Interviewer: How does this 76-residue minibinder sit on its target, a HipA N-terminal subdomain 1 domain-containing protein?

Target: MSRKGKVFNQGVLAGLLEESEEGYIFQYDSDYLARSGSRPICLTMPKQKEPYVSEHLFPFFHGLLAEGVTKDLQCRDLKIDENDHFGRLLKTANFDIIGSVTVEEGLSL

Starting design: QSSRRYRREVRRQARAMVEEFKENAREALRRARGRSPEERRIILSLLRRRHRRFLRVFLEQYGVPPEEIERFVNLI

Designer: Mostly through helix 2. Binder F54, V57, F58 and Q61 gather around target P59, binder L46 and L47 cover target I98, and binder R50 and R53 form salt bridges with target D96 and E67. From helix 1, M17 and E20 meet target T44 and L43. All structures and outcomes here are computed, not measured.

Interviewer: Each round builds on the best design so far, the template. Does E19K improve binding?

Designer: Yes, predicted binding improves, and K19 joins the template. This helix 1 position swaps a negative charge for a positive one, but neither residue steadily touches the target, so contacts don't explain the gain.

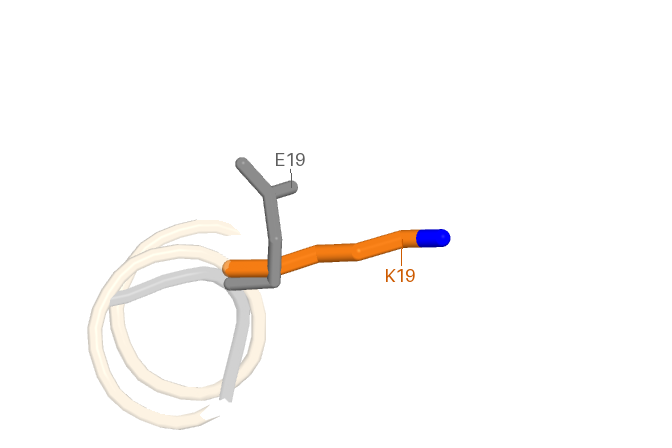
E19K, with no target residue near enough to draw; close-ups show old side chains in gray, new ones in orange and target residues in blue. Here and below, any dashes link polar atoms that lie close in one sampled model; the text goes by what most predictions agree on, which may be fewer bonds.

Interviewer: Is R49Y/R53A/F54N an upgrade?

Designer: No, a large predicted downgrade, with no reliable placement. In the template, both arginines meet target E67, and F54 rests on target C42, T44, P59 and F60. Losing charge and losing the ring could each matter.

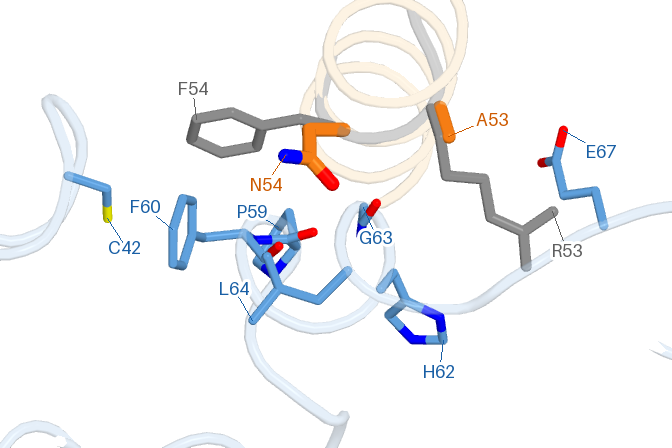
R53A/F54N overlaid on the earlier pose, near target P59, F60 and E67.

Interviewer: Assume R49M alone is introduced. Is binding predicted to drop?

Designer: Yes, it is. Arginine hydrogen-bonds to the backbone of target L65 and lies against E67. Methionine cannot donate that bond and only grazes E67, while binder R50 loses its packing against target G63.

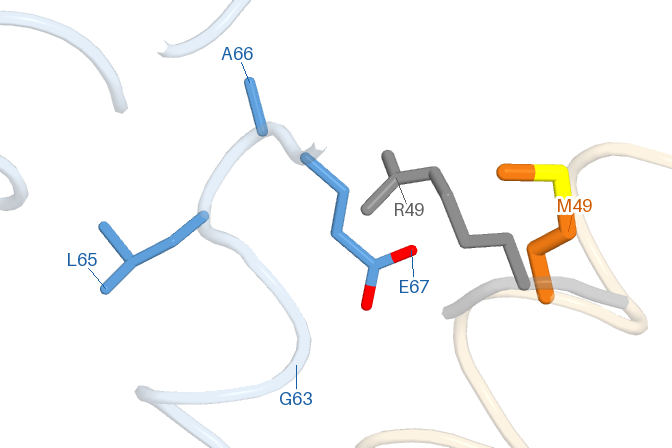
R49M beside target L65 and E67.

Interviewer: Does E20D bind better than the template?

Designer: No, predicted binding declines sharply, and the binder's position becomes uncertain. Aspartate keeps the charge on a shorter arm, but E20 only brushes target L43 here, which hardly explains so large a loss.

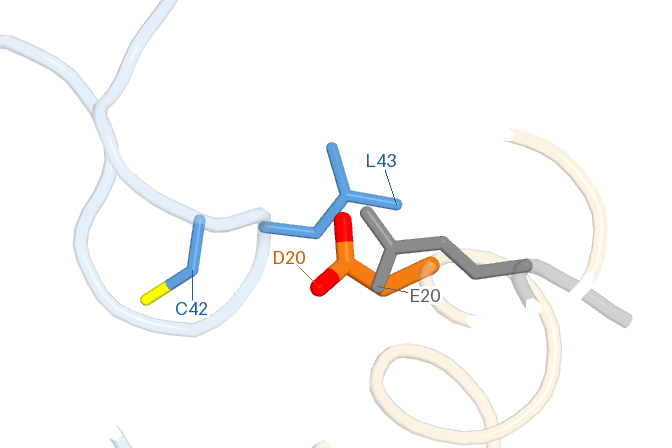
E20D beside target C42 and L43.

Interviewer: Would Y62E be an upgrade?

Designer: Yes, a large predicted upgrade, and it is kept. Neither residue at this helix 2 position holds a target contact, yet binder E20 now settles against target L43, and binder Q61 against target H56. The benefit may be indirect, through how the helices sit.

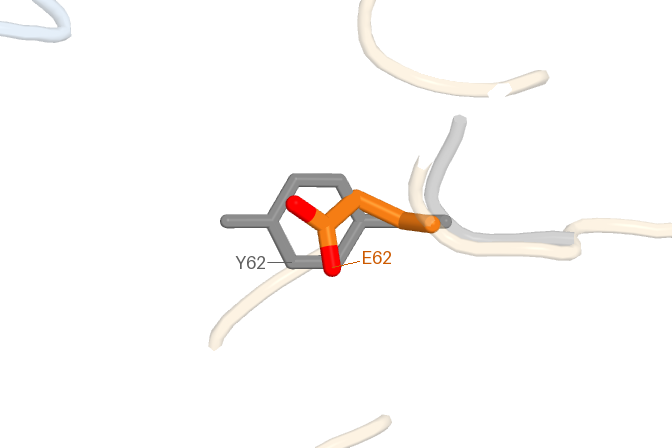
Y62E, with no target residue close enough to show.

Interviewer: With F54Q, should we expect a drop?

Designer: Yes, a drop is predicted. Glutamine keeps target P59 and F60 but gives up C42 and T44, and binder M17 and F58 also leave T44. A new hydrogen bond from binder E20 to target L43's backbone apparently cannot make up for the ring's broad surface.

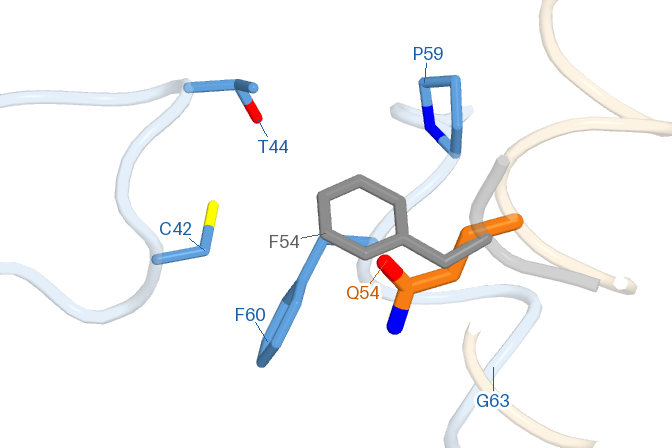
F54Q among target C42, T44, P59 and F60.

Interviewer: Does E20D improve binding now that the template carries E62?

Designer: No, modelled binding falls steeply, leaving no dependable pose. Glutamate lies against target L43, and aspartate may reach it less easily in this template.

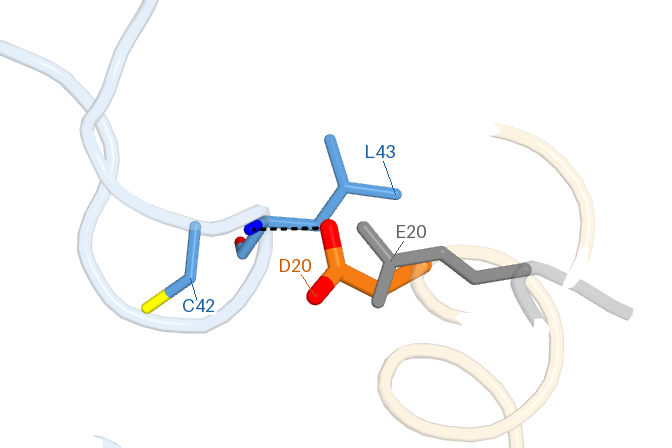
E20D near target C42 and L43.

Interviewer: Is R50H a step up?

Designer: No, a big step down in the prediction. Histidine retains contact with target G63, L64 and I98, including the G63 backbone hydrogen bond, and adds F60. The missing salt bridge to target D96 is a likely cause, since histidine is shorter and mostly neutral. Binder R49 and Q61 also lose some packing.

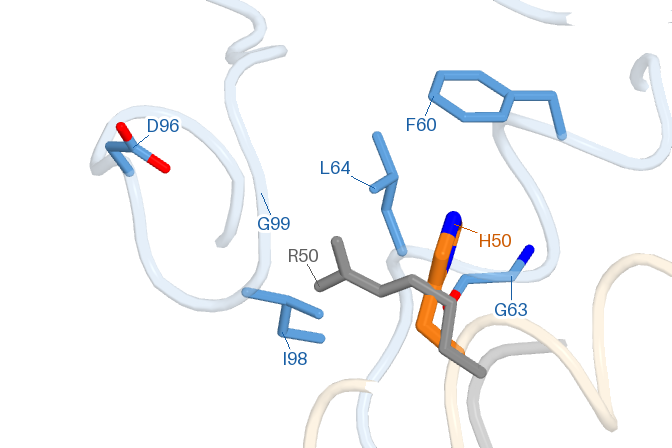
R50H with target G63, L64, D96 and I98.

Interviewer: Suppose R49N/R53Y/F54W goes in. Does predicted binding fall?

Designer: Yes, a long way, and no convincing complex emerges. The arginines that pair with target E67 are gone, and a bulkier ring must fit by target P59 and F60. The blame cannot be assigned to any one mutation.

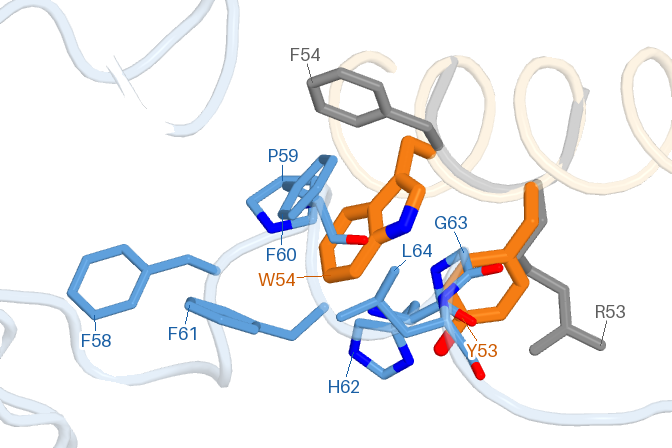
R53Y/F54W overlaid on the earlier pose, near target P59, F60 and H62.

Interviewer: Does V57Y improve on the template?

Designer: No, predicted binding is far weaker, with no trustworthy pose. Valine fits against target P59 and H62, where tyrosine's ring may be too large.

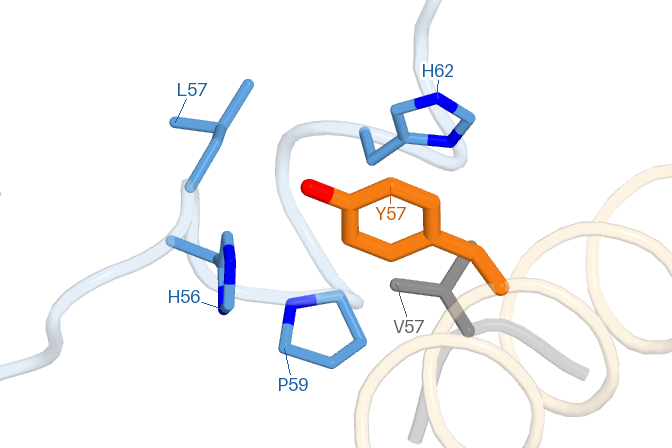
V57Y beside target P59 and H62.

Interviewer: Is Q61I an upgrade?

Designer: No, a severe computed downgrade, with the docking unresolved. Glutamine touches target H56 and P59 and hydrogen-bonds to the backbone of target L57. Isoleucine's branched, nonpolar side chain cannot supply that bond.

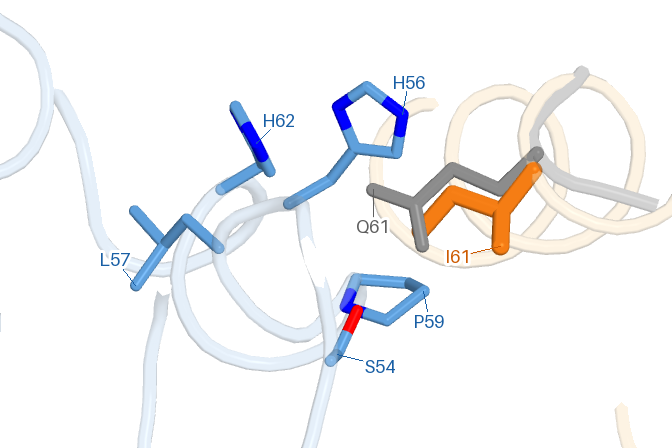
Q61I overlaid on the earlier pose, by target H56, L57 and P59.

Interviewer: And is binding expected to drop with Q61H?

Designer: Yes, heavily, again without a clear pose. Histidine can form hydrogen bonds, so polarity alone seems insufficient. Glutamine's reach and flexible amide probably matter.

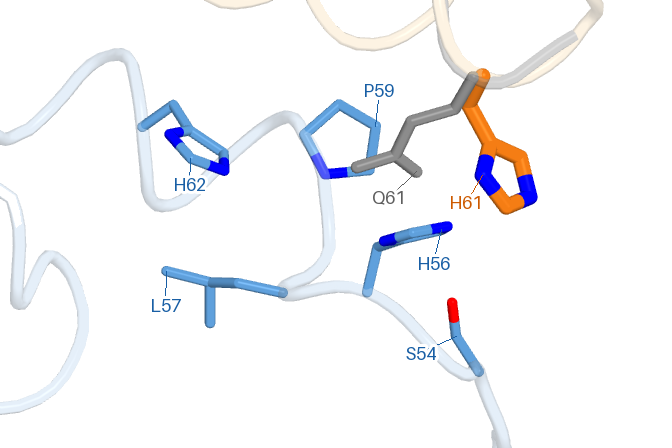
Q61H overlaid on the earlier pose, by target H56, L57 and P59.

Interviewer: Does V57F strengthen binding?

Designer: No, it weakens greatly in the prediction, and the binder cannot be placed reliably. Phenylalanine lacks tyrosine's hydroxyl, which points to bulk as the shared difficulty near target P59 and H62.

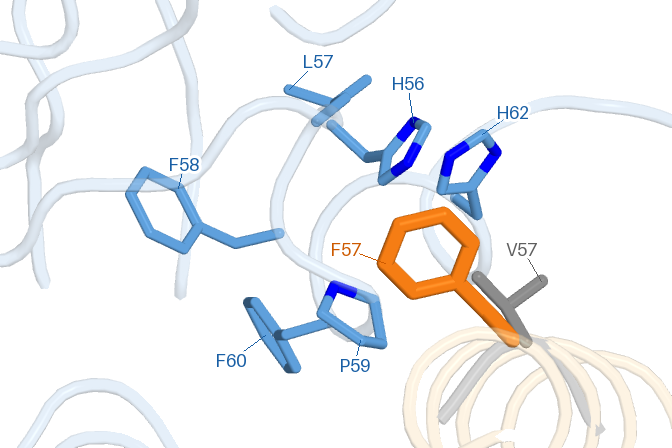
V57F overlaid on the earlier pose, near target P59 and H62.

Interviewer: Is Y6R/A28L/R49Q an upgrade?

Designer: Yes, a predicted upgrade, and all three enter the template. Positions 6 and 28, on helix 1, have no lasting target contact before or after. Q49 still leans on target E67 without the salt bridge, so that charge pair appears dispensable here. Which mutation helps is unresolved.

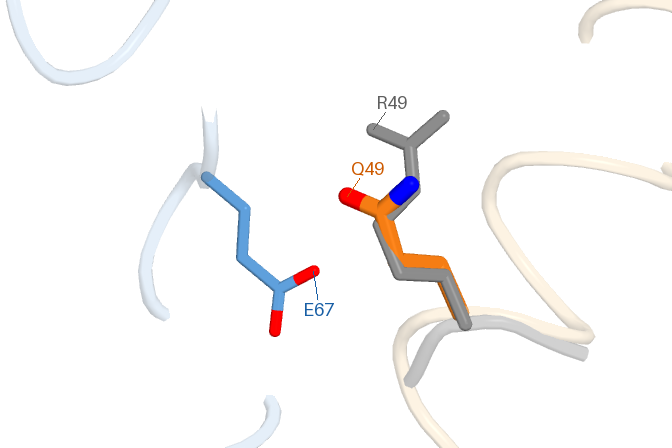
R49Q beside target E67.

Interviewer: Put F54Q on this template. Is binding predicted to drop?

Designer: Yes, steeply. Glutamine touches target F60 and G63 but loses C42, T44 and P59. Binder R53 also comes off target G63, and binder F58 off target T44. Again, the ring seems to support its neighbours' packing.

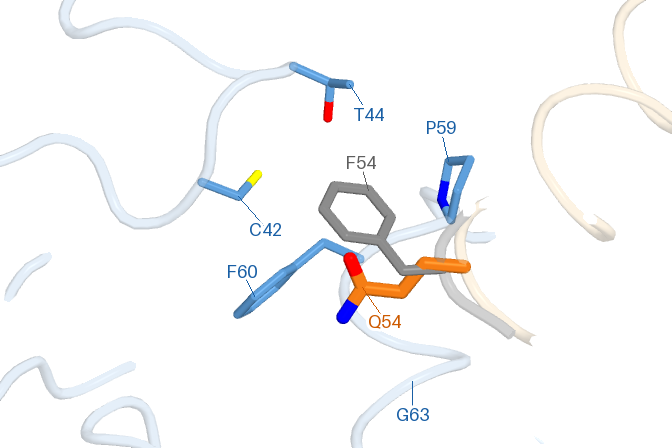
F54Q with target C42, T44, P59, F60 and G63.

Interviewer: Does M17I/E20D/V57F improve binding?

Designer: No, predicted binding declines. I17 keeps target T44, D20 meets target C42 and hydrogen-bonds to L43's backbone, and F57 keeps target P59 and H62. The ring can thus be accommodated, perhaps at a price: binder K19 and L28 gain contacts, but Q49, R50 and R53 each lose some packing.

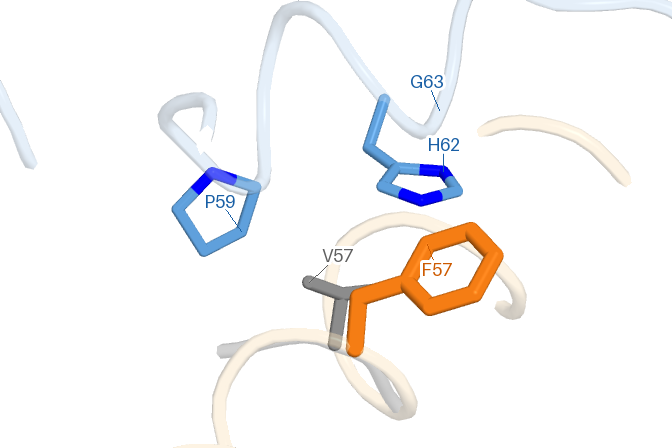
V57F with target P59, H62 and G63.

Interviewer: Is V57F by itself an upgrade here?

Designer: No, a major predicted downgrade, with no settled pose. Its companions in the previous round apparently softened the cost of replacing the compact valine.

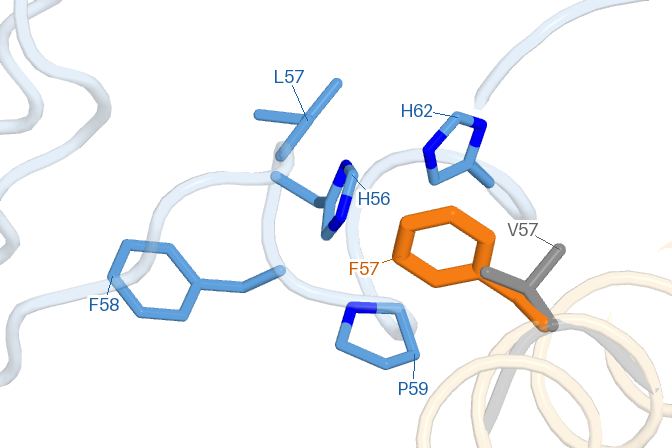
V57F overlaid on the earlier pose, by target L57, P59 and H62.

Interviewer: Assume E20D goes in alone. Does binding drop?

Designer: No, it is predicted to stay about level, and the template keeps E20. Aspartate rests on target L43 as glutamate does. Tolerance of the shorter side chain evidently depends on the rest of the binder.

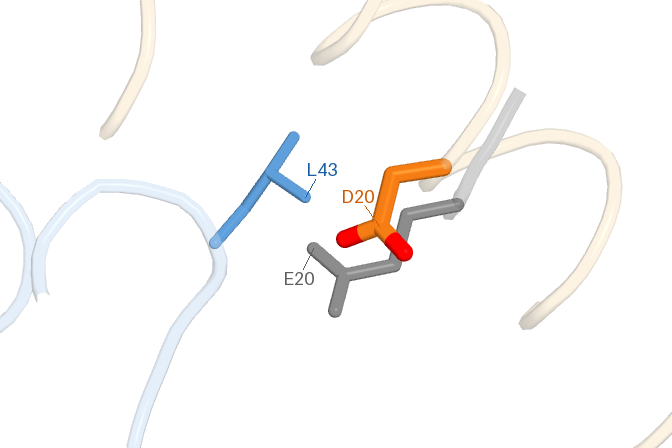
E20D beside target L43.

Interviewer: Does R53H improve binding?

Designer: No, computed binding declines. Histidine still touches target G63 and E67, and trades a backbone hydrogen bond with target H62 for one with L65. It avoids the like charge of target R88 but loses the E67 salt bridge, which probably matters more. Binder L47, Q49 and R50 shed packing too.

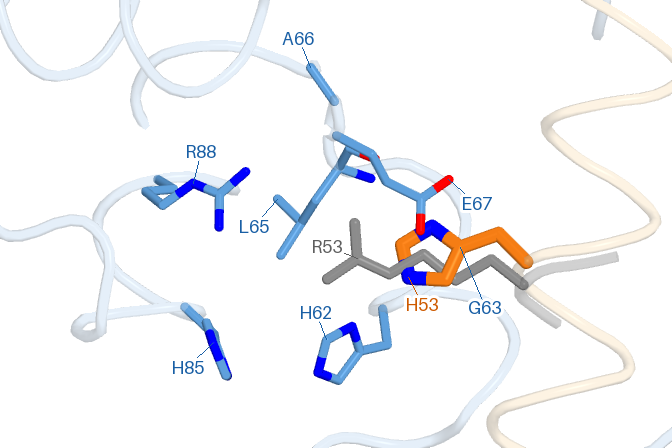
R53H among target H62, L65, E67 and R88.

Interviewer: Which design comes out best?

Designer: The one carrying Y6R/E19K/A28L/R49Q/Y62E, predicted to bind far better than the start, with a confidently modelled interface.

Final design: QSSRRRRREVRRQARAMVKEFKENARELLRRARGRSPEERRIILSLLRQRHRRFLRVFLEQEGVPPEEIERFVNLI

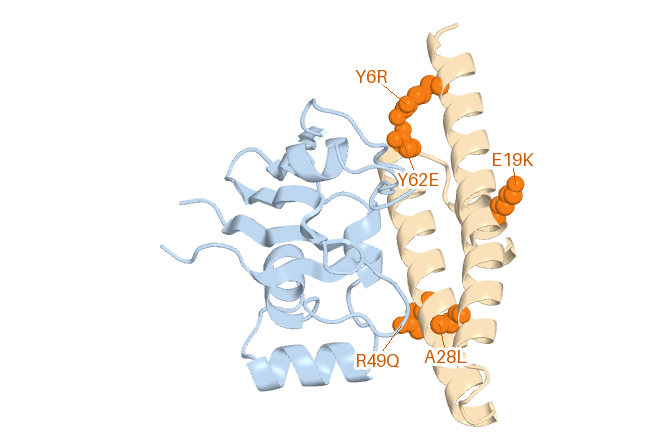
The final complex, with the target pale blue, the binder pale orange and side chains changed from the start as orange spheres.

Interviewer: What does this target want from a binder?

Designer: The predictions favor a helix with a fitted nonpolar centre: phenylalanine at binder position 54 spanning target C42, T44, P59 and F60, and a compact valine at 57 against target P59 and H62. Around it, they favor arginines at 50 and 53 for target D96 and E67, and glutamine at 61 for target L57's backbone. Position 49 seems to prefer a long polar side chain, and glutamate is the safer choice at 20. Binder L46, L47 and F58 add nonpolar packing, though no round tests them.

They disfavor aromatic bulk at 57, polar replacements at 54, and histidine at 50, 53 or 61. Every predicted gain leaves those central residues intact and includes a mutation without steady target contact, so positions outside the interface are worth exploring.